How does an antibody hold a surface where acidic and basic side chains sit among small nonpolar patches? Binding strips water from all of them, and each needs a suitable neighbour in return. That is the problem posed by this site on a DUF6894 family protein from Bradyrhizobium sp. LHD-71. All structures and binding outcomes here are computational estimates, and none has been measured.

The target sequence is: MPRYFFNVYNGTERHVDDVGEVLLGCREAWHEATISAGQSLRGLDGKLLLGSDWCMEVLDESGHKLYSLHVSATVHE

The starting antibody Fv, numbered sequentially along each chain, is: VH: QVQLVESGGGLVKPGGSLRLSCAASGFTFSDAVMNWVRQAPGKGLEWVGRIISNGGDVTTDHAAPVKGRFAISRDDSENTLYLQMNSLKTEDTAVYYCTTKLSIKGAPDFRILNVWGQGTMVTVSS VL: DIQMTQSPSSLSASVGDRVTITCRAGQSVDFLLNWYQQKPGKAPKLLIYAADNLQSGVPSRFSGSGSGTDFTLTISSLQREDFATYYCQQGYDTYSFGGGTKVEIK

Predicted starting complex, target first:
């Protein structure tokens, strides 16, 4: 019955998940986050990743942050 | 298998009220975010609203044209979604679909609608 | 609501044709753009979710592309069963649908 929420900061905007997903527990929420992050990063198509921090936050129904997944990229000359 | 069946459509005069039902089967209804989408004859699709069940509490959102006139509710023990429509206008004439997202991994809050009922027709006419 | 503009509003095509339908969002919706097919008298059917992911059971002749504001649905070789109306829908902040594209037999 627990519902988990997956907020994303894509370097310019924060996308707040007001829908959420019902998952068996926090382990399943982490697995969902990793799959979702992969889809989200692929969808950026290289446009926002460099020069911006990308972050996914996983929250429970009480608004407690369970996980943060951060992706950063660095340009080297 | 997964099925959504709408009912309760019909003819009603402007200013009247009507209550639509959507019977759900084949999935855990209480886990699903349920939506109403309508389509006026010969026109496109229009989202009407949604309802989310969280630990016994519900959260609803409605599209601006129906806010204050329509109310979405659900009975999770009966696997049934409802749409109460009040102060109906001729512009509310449409087929009303219930719809939801099921079985898509890695797509939280992507607002995907992959399960649909066949719709019920509401006609608001003098 | 984010304005979703589909073009063309209708087109005529023959079996075997390549068909391209476009959808433009009034502001960026990232990749959160879904495509639906609707045949007369039937409920909509999801084809593509999140810009380019093919829904299970949808033929590979359907494909999607795009991000940000400009998106495309392509049917590589139109079949008789593909004559329908197609809708885009942004999932970024609400459920806004495009006006639809009717694909008719020539």
């Amino acid at each position: 019955m627990p519902r988990y929420f997956f907020n994303v900061y894509n370097g310019t905007e924060r996308h707040v998940d007001d829908v959420g997903e019902v998952l068996l527990g926090c382990r399943e929420a982490w697995h969902e986050a990793t799959i979702s992050a992969g889809q989200s990063l692929r969808g950026l198509d290289g446009k926002l990743l460099l020069g911006s921090d990308w972050c996914m936050e996983v929250l429970d129904e009480s608004g407690h942050k369970l996980y943060s997944l951060h992706v950063s990229a660095t340009v080297h000359e | 298998q997964v099925q959504l069946v709408e009912s309760g459509g019909g003819l009603v005069k402007p200013g009247g009220s009507l209550r639509l039902s959507c019977a759900a089967s084949g999935f855990t209804f209480s886990d699903a975010v349920m939506n109403w989408v309508r389509q006026a004859p010969g026109k496109g699709l229009e989202w009407v609203g949604r309802i989310i069940s969280n630990g016994g509490d519900v959260t609803t959102d409605h599209a601006a044209p129906v806010k204050g006139r329509f109310a979405i509710s659900r009975d999770d023990s009966e696997n049934t979604l409802y749409l109460q429509m009040n102060s109906l206008k001729t512009e509310d004439t449409a087929v009303y679909y219930c719809t939801t997202k099921l079985s898509i991994k890695g797509a939280p809050d992507f607002r995907i609608l992959n399960v649909w009922g066949q719709g019920t027709m509401v006609t608001v006419s003098s | 609501d984010i304005q979703m503009t589909q073009s063309p509003s209708s087109l005529s095509a023959s079996v075997g044709d390549r068909v391209t339908i476009t959808c433009r969002a009034g502001q960026s919706v990232d990749f959160l753009l879904n495509w639906y097919q609707q045949k007369p008298g039937k409920a909509p059917k999801l084809l593509i979710y999140a810009a380019d992911n093919l829904q299970s059971g949808v033929p590979s002749r359907f494909s999607g592309s795009g991000s940000g504001t400009d998106f495309t649905l392509t049917i590589s070789s139109l079949q008789r069963e593909d004559f329908a109306t197609y809708y885009c829908q942004q999932g970024y902040d609400t459920y806004s649908f495009g006006g639809g594209t009717k694909v008719e037999i020539k």

Each design is compared with the reference, the best design so far, beginning with this Fv.

What happens with light-chain F31K/Y92F, when F31 rests against target S40 and G43, and Y92 hydrogen-bonds to target E13 and H15? Predicted affinity is far lower. The complex cannot be placed reliably, so the new contacts are unknown. Putting a charge where a ring lay against the helix may be costly, but the two mutations cannot be separated.

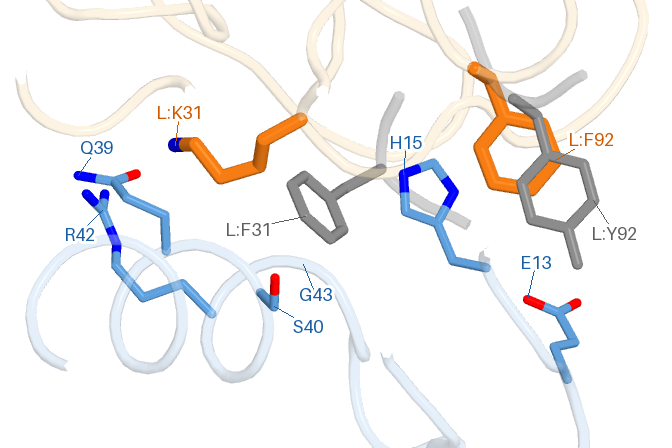
Light-chain F31K/Y92F near target E13, H15, S40 and G43, with old side chains gray, new ones orange and target residues blue. Dashes in these pictures mark polar contacts in a single prediction; a bond that most other predictions lack is treated as absent in the text.

Heavy-chain R50 forms a salt bridge with target D18, while heavy-chain K105 grazes target E32, I35 and Q39. How does R50Y/K105R fare? The modelled interaction gets stronger, and this becomes the reference. Y50 and heavy-chain I52 now lie against target V19, R105 skims the helix, and light-chain N53 gains a hydrogen bond to target Q39. Nonpolar packing may repay the lost salt bridge, though neither mutation can claim the gain alone.

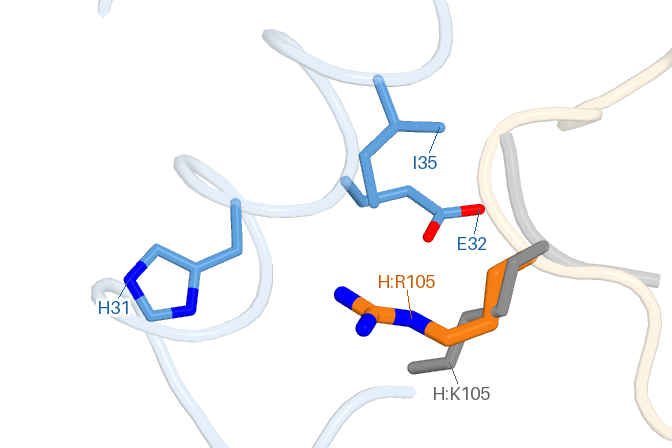
Heavy-chain K105R beside target H31, E32 and I35.

What about heavy-chain G106D with light-chain N53F, given that G106 makes backbone hydrogen bonds to target E32 and Q39, and N53 bonds to target Q39 and R42? The pair is heavily disfavored by the calculation. No dependable binding arrangement emerges. Plausibly, aspartate crowds the helix and repels E32, while phenylalanine cannot replace the asparagine's hydrogen bonds.

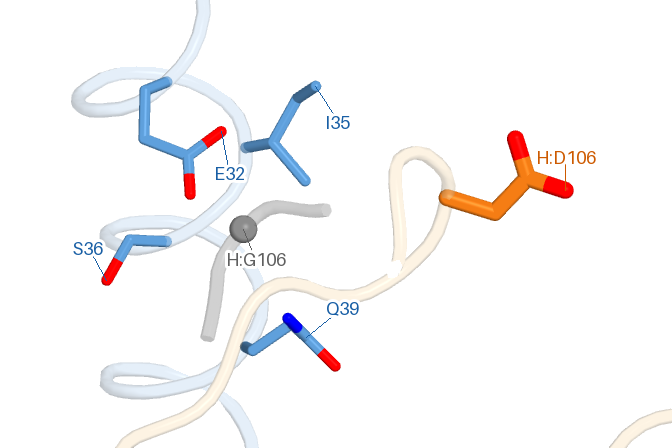
Heavy-chain G106D, overlaid on the reference's pose, near target E32, I35, S36 and Q39.

Heavy-chain D109, in CDR-H3, sits against target D17 and V19. What does removing its side chain with D109G do? Predicted affinity is much higher, and the mutation is carried forward. G109 makes a backbone hydrogen bond to target E21, while heavy-chain P108 and R111 gain packing against target E21 and V19, respectively. Relieving repulsion from D17 probably lets the loop settle closer, outweighing the hydrogen bonds that light-chain N53 loses.

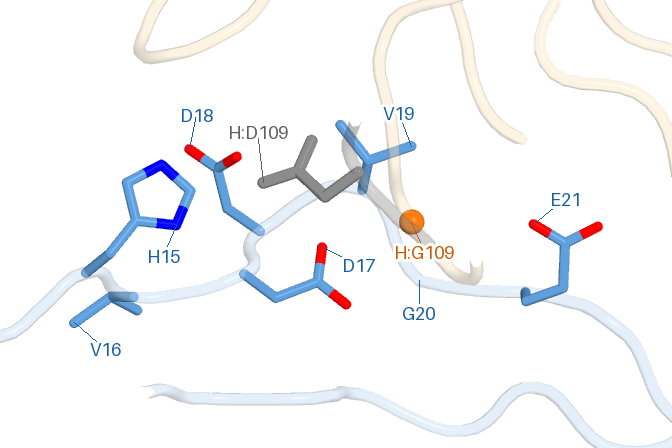
Heavy-chain D109G among target D17, D18, V19 and E21.

Next door, heavy-chain P108 nestles among target F6, E21, E32 and S36. How does P108R compare? It is computed to be very unfavorable. Arginine reaches target F6, V8 and S36, but no longer touches either glutamate, and contacts with target V19 and E13 disappear elsewhere. The compact proline likely both fits this spot and shapes the loop.

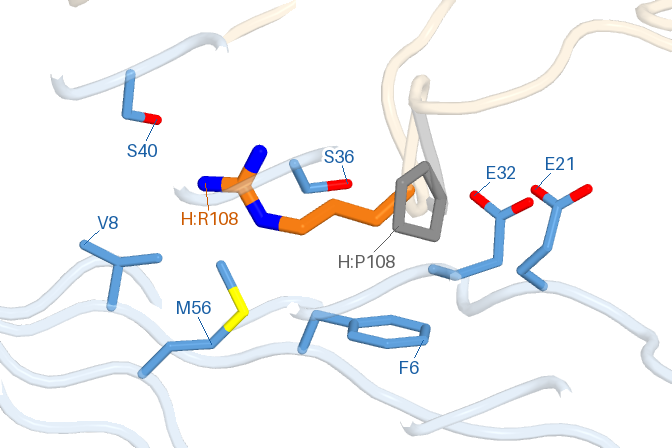
Heavy-chain P108R with target F6, V8, E21, E32 and S36.

What follows from light-chain Y92S/D93S, where Y92 bonds to target E13 and H15 and D93 has no lasting contact? Predicted affinity is essentially unchanged, so the reference stays. S92 only brushes H15, and S93 remains unengaged. New hydrogen bonds, including those from light-chain S28 and D30 to target E13 and N10, may compensate for the missing tyrosine.

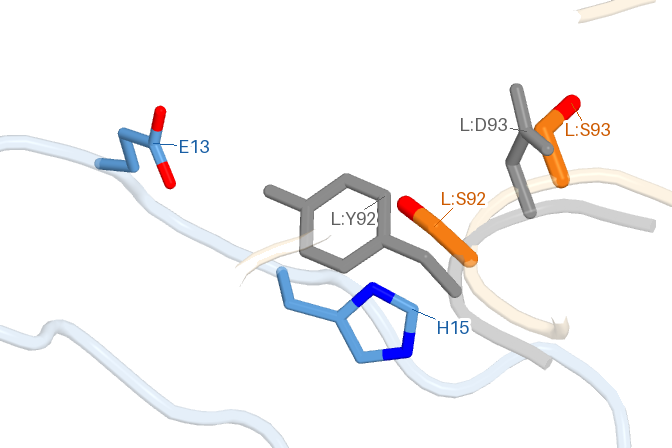
Light-chain Y92S/D93S near target E13 and H15.

Heavy-chain Y50 now lightly touches target D18 and V19, and heavy-chain G106 keeps its backbone bonds to target E32 and Q39. Where does Y50R/G106L lead? The modelled interaction gets much weaker. R50 recovers the D18 salt bridge, but L106 trades those bonds for contact with target I35, and heavy-chain G109 loses its bond to target E21. Since the starting design accommodates R50, leucine displacing the loop seems the likelier cause.

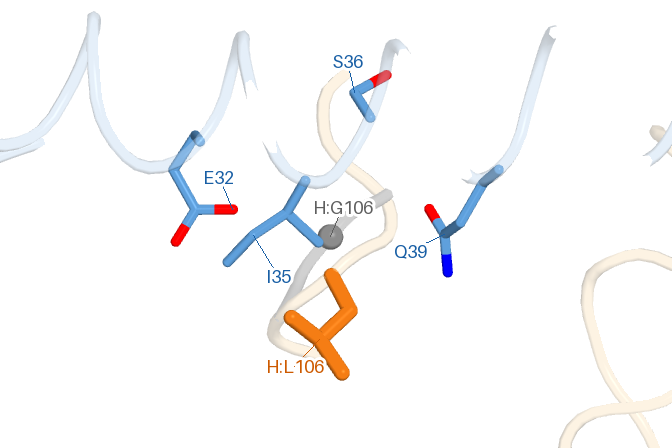
Heavy-chain G106L beside target E32, I35, S36 and Q39.

Heavy-chain G109 bonds through its backbone to target E21, and light-chain L32 just reaches target H15. What if both grow, as G109A and L32F? Predicted affinity is lower. F32 lies against H15, while A109 meets target D17 and loses the E21 bond. Even a methyl group may disturb the loop's close approach, although the phenylalanine could share the blame.

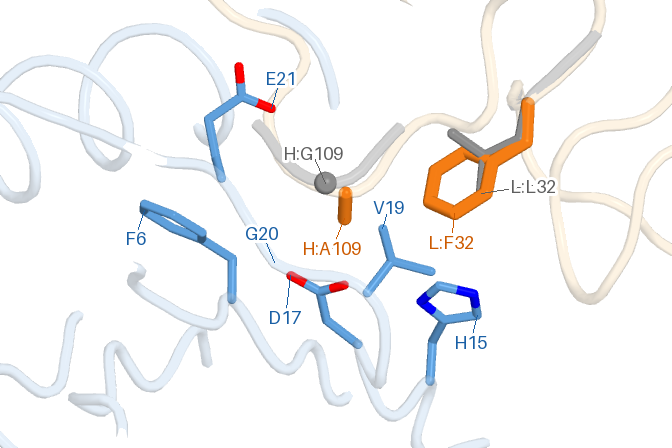
Heavy-chain G109A and light-chain L32F with target H15, D17, V19 and E21.

Does heavy-chain F110Q with light-chain D93S matter, when F110 only skims target S36 and Q39 and D93 has no regular partner? The pair is favored by the calculation and becomes the reference. Q110 grazes S36 and S93 stays free, so their own contacts do not explain the gain. The effect may be indirect: heavy-chain G106 adds a backbone bond to S36, light-chain S28 bonds to target E13, and light-chain D30 meets target N10.

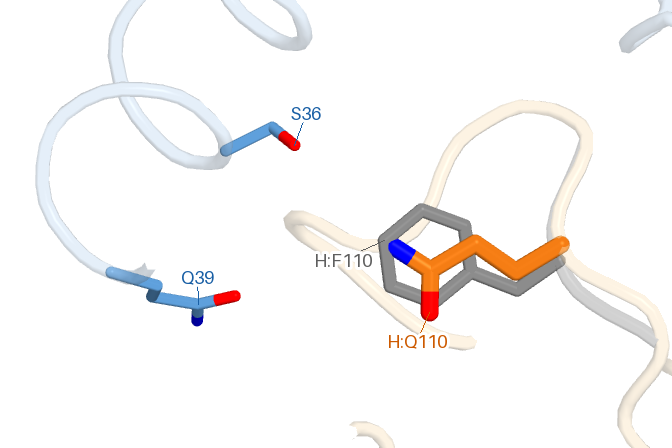
Heavy-chain F110Q near target S36 and Q39.

Heavy-chain D31 makes a backbone bond to target R3 and touches target V22, while light-chain L32 now leans on target H15. How do the conservative mutations D31E and L32V fare together? The modelled interaction gets weaker. E31 keeps those contacts and adds a hydrogen bond to the backbone of target M1, but V32 loses H15. The shorter side chain may loosen the light chain, whose contacts with target N10 and E13 also vanish.

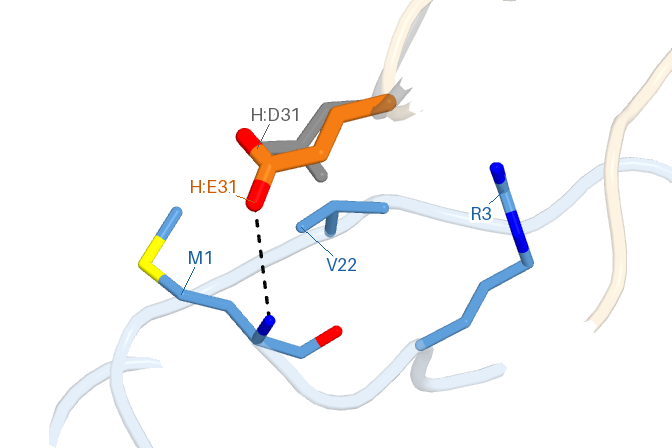
Heavy-chain D31E beside target M1, R3 and V22.

What does a nonpolar replacement, heavy-chain P108L, do in the proline's place among target F6, E21, E32 and S36? The calculation strongly disfavors it. Leucine touches the same residues, yet packing against target V19, N10 and L44 is lost elsewhere. Together with the arginine result, this suggests that proline's size and backbone constraint matter more than hydrophobicity alone.

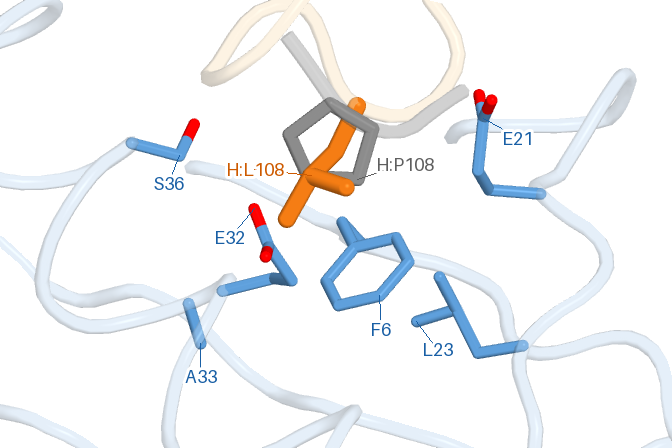
Heavy-chain P108L among target F6, E21, E32 and S36.

Heavy-chain K101 forms a salt bridge with target E21, and light-chain F31 covers target G43 and L44. What comes of combining K101N and F31I? Predicted affinity is lower. N101 finds no stable partner, and I31 contacts target S40 and G43 but not L44. Losing the charge pair is a likely cost, and the smaller nonpolar side chain may add to it.

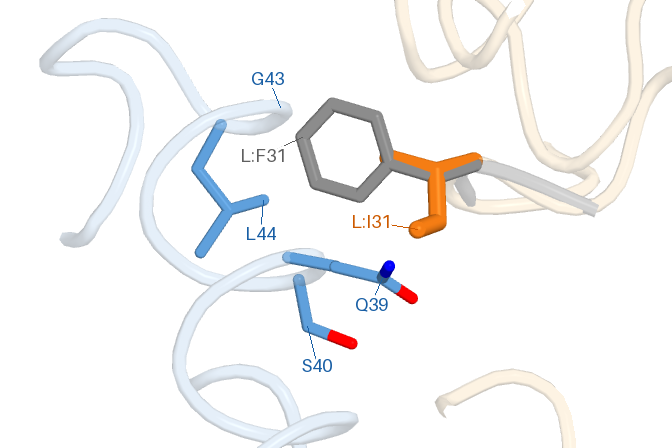
Light-chain F31I near target Q39, S40, G43 and L44.

How about light-chain D30E/Y92R, where D30 touches target N10 and Y92 lies against target H15 with a backbone bond to it? This design is computed to be unfavorable. E30 hydrogen-bonds to N10 and R92 forms a salt bridge with target E13, but E30 also brings negative charge close to E13. That repulsion, with the loss of the H15 backbone bond and of light-chain S28's bond to E13, may outweigh the gains.

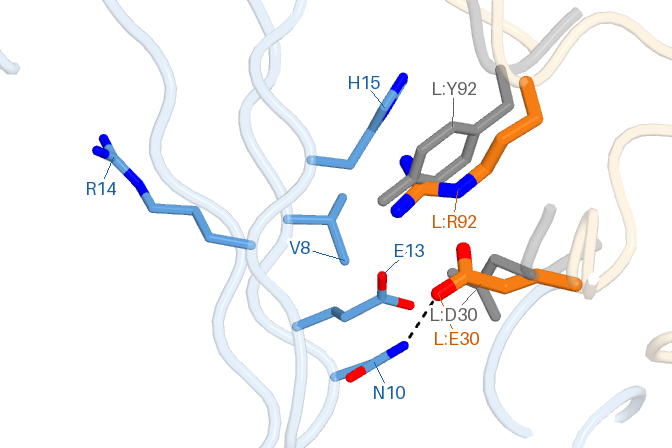
Light-chain D30E/Y92R with target N10, E13, R14 and H15.

Light-chain G91 makes only glancing contact with target H15. What does adding a side chain through G91L bring? The modelled interaction becomes far weaker. Leucine engages H15 no better, while heavy-chain R111 loses its salt bridge to target D18 and heavy-chain D31 its bond to target R3. Such scattered losses suggest that the bulk disturbs the arrangement of the antibody's own loops.

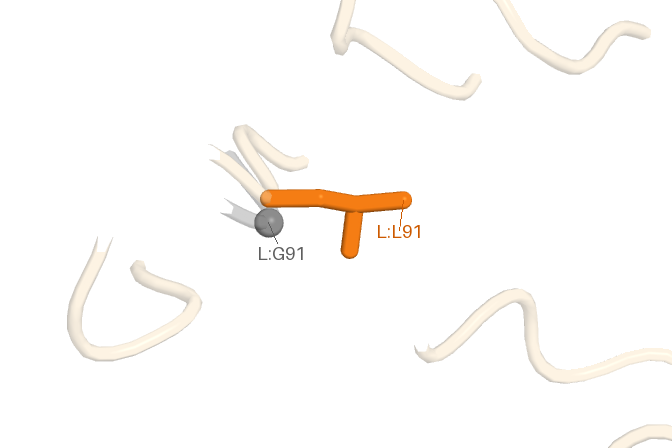
Light-chain G91L, with no target residue close enough to be drawn.

What happens when heavy-chain Y50, at the fringe of target D18 and V19, takes a smaller ring through Y50H? Predicted affinity stays about level, and the reference is retained. H50 still brushes V19, and heavy-chain S53 gains a backbone bond to target R3 as some packing is lost elsewhere. This position appears to accept either ring.

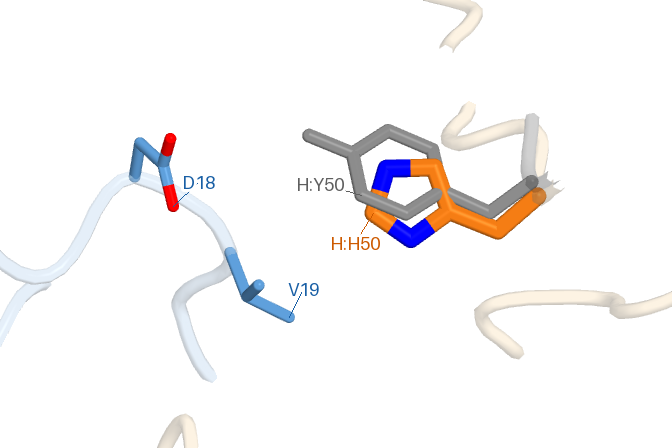
Heavy-chain Y50H beside target D18 and V19.

The best design overall carries heavy-chain R50Y/K105R/D109G/F110Q and light-chain D93S, and its predicted affinity is far higher than that of the starting Fv.

Its sequence is: VH: QVQLVESGGGLVKPGGSLRLSCAASGFTFSDAVMNWVRQAPGKGLEWVGYIISNGGDVTTDHAAPVKGRFAISRDDSENTLYLQMNSLKTEDTAVYYCTTKLSIRGAPGQRILNVWGQGTMVTVSS VL: DIQMTQSPSSLSASVGDRVTITCRAGQSVDFLLNWYQQKPGKAPKLLIYAADNLQSGVPSRFSGSGSGTDFTLTISSLQREDFATYYCQQGYSTYSFGGGTKVEIK

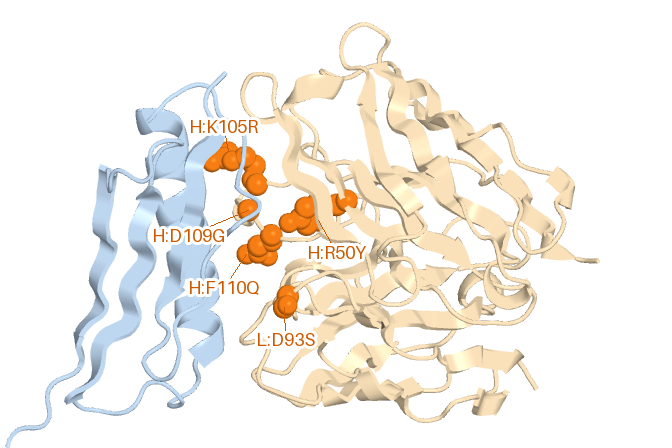
The whole final complex, with the target pale blue, the binder pale orange and side chains that differ from the start as orange spheres.

The predictions favor a CDR-H3 that lies close against this target. Heavy-chain G106 and G109 offer backbone hydrogen bonds to target E32, S36 and E21, with P108 between them resting on target F6. Around them, basic heavy-chain K101, R105 and R111 pair with target E21, E32 and D18, respectively. Nonpolar heavy-chain V33 and I52 cover target V19, and tyrosine or histidine serves at heavy-chain position 50.

On the light chain, the favored design keeps aromatic F31 against target G43 and L44, L32 against target H15, and acidic D52 and polar N53 beside target R42. Light-chain Y92 also contacts H15, but appears more replaceable.

The calculations argue against placing acids beside the target's acids, replacing heavy-chain P108 with larger residues, or adding bulk at light-chain G91 and, judging from paired mutations, heavy-chain G106 and G109. A new salt bridge or hydrogen bond does not by itself ensure higher predicted affinity, so weigh it against what the rest of the interface gives up.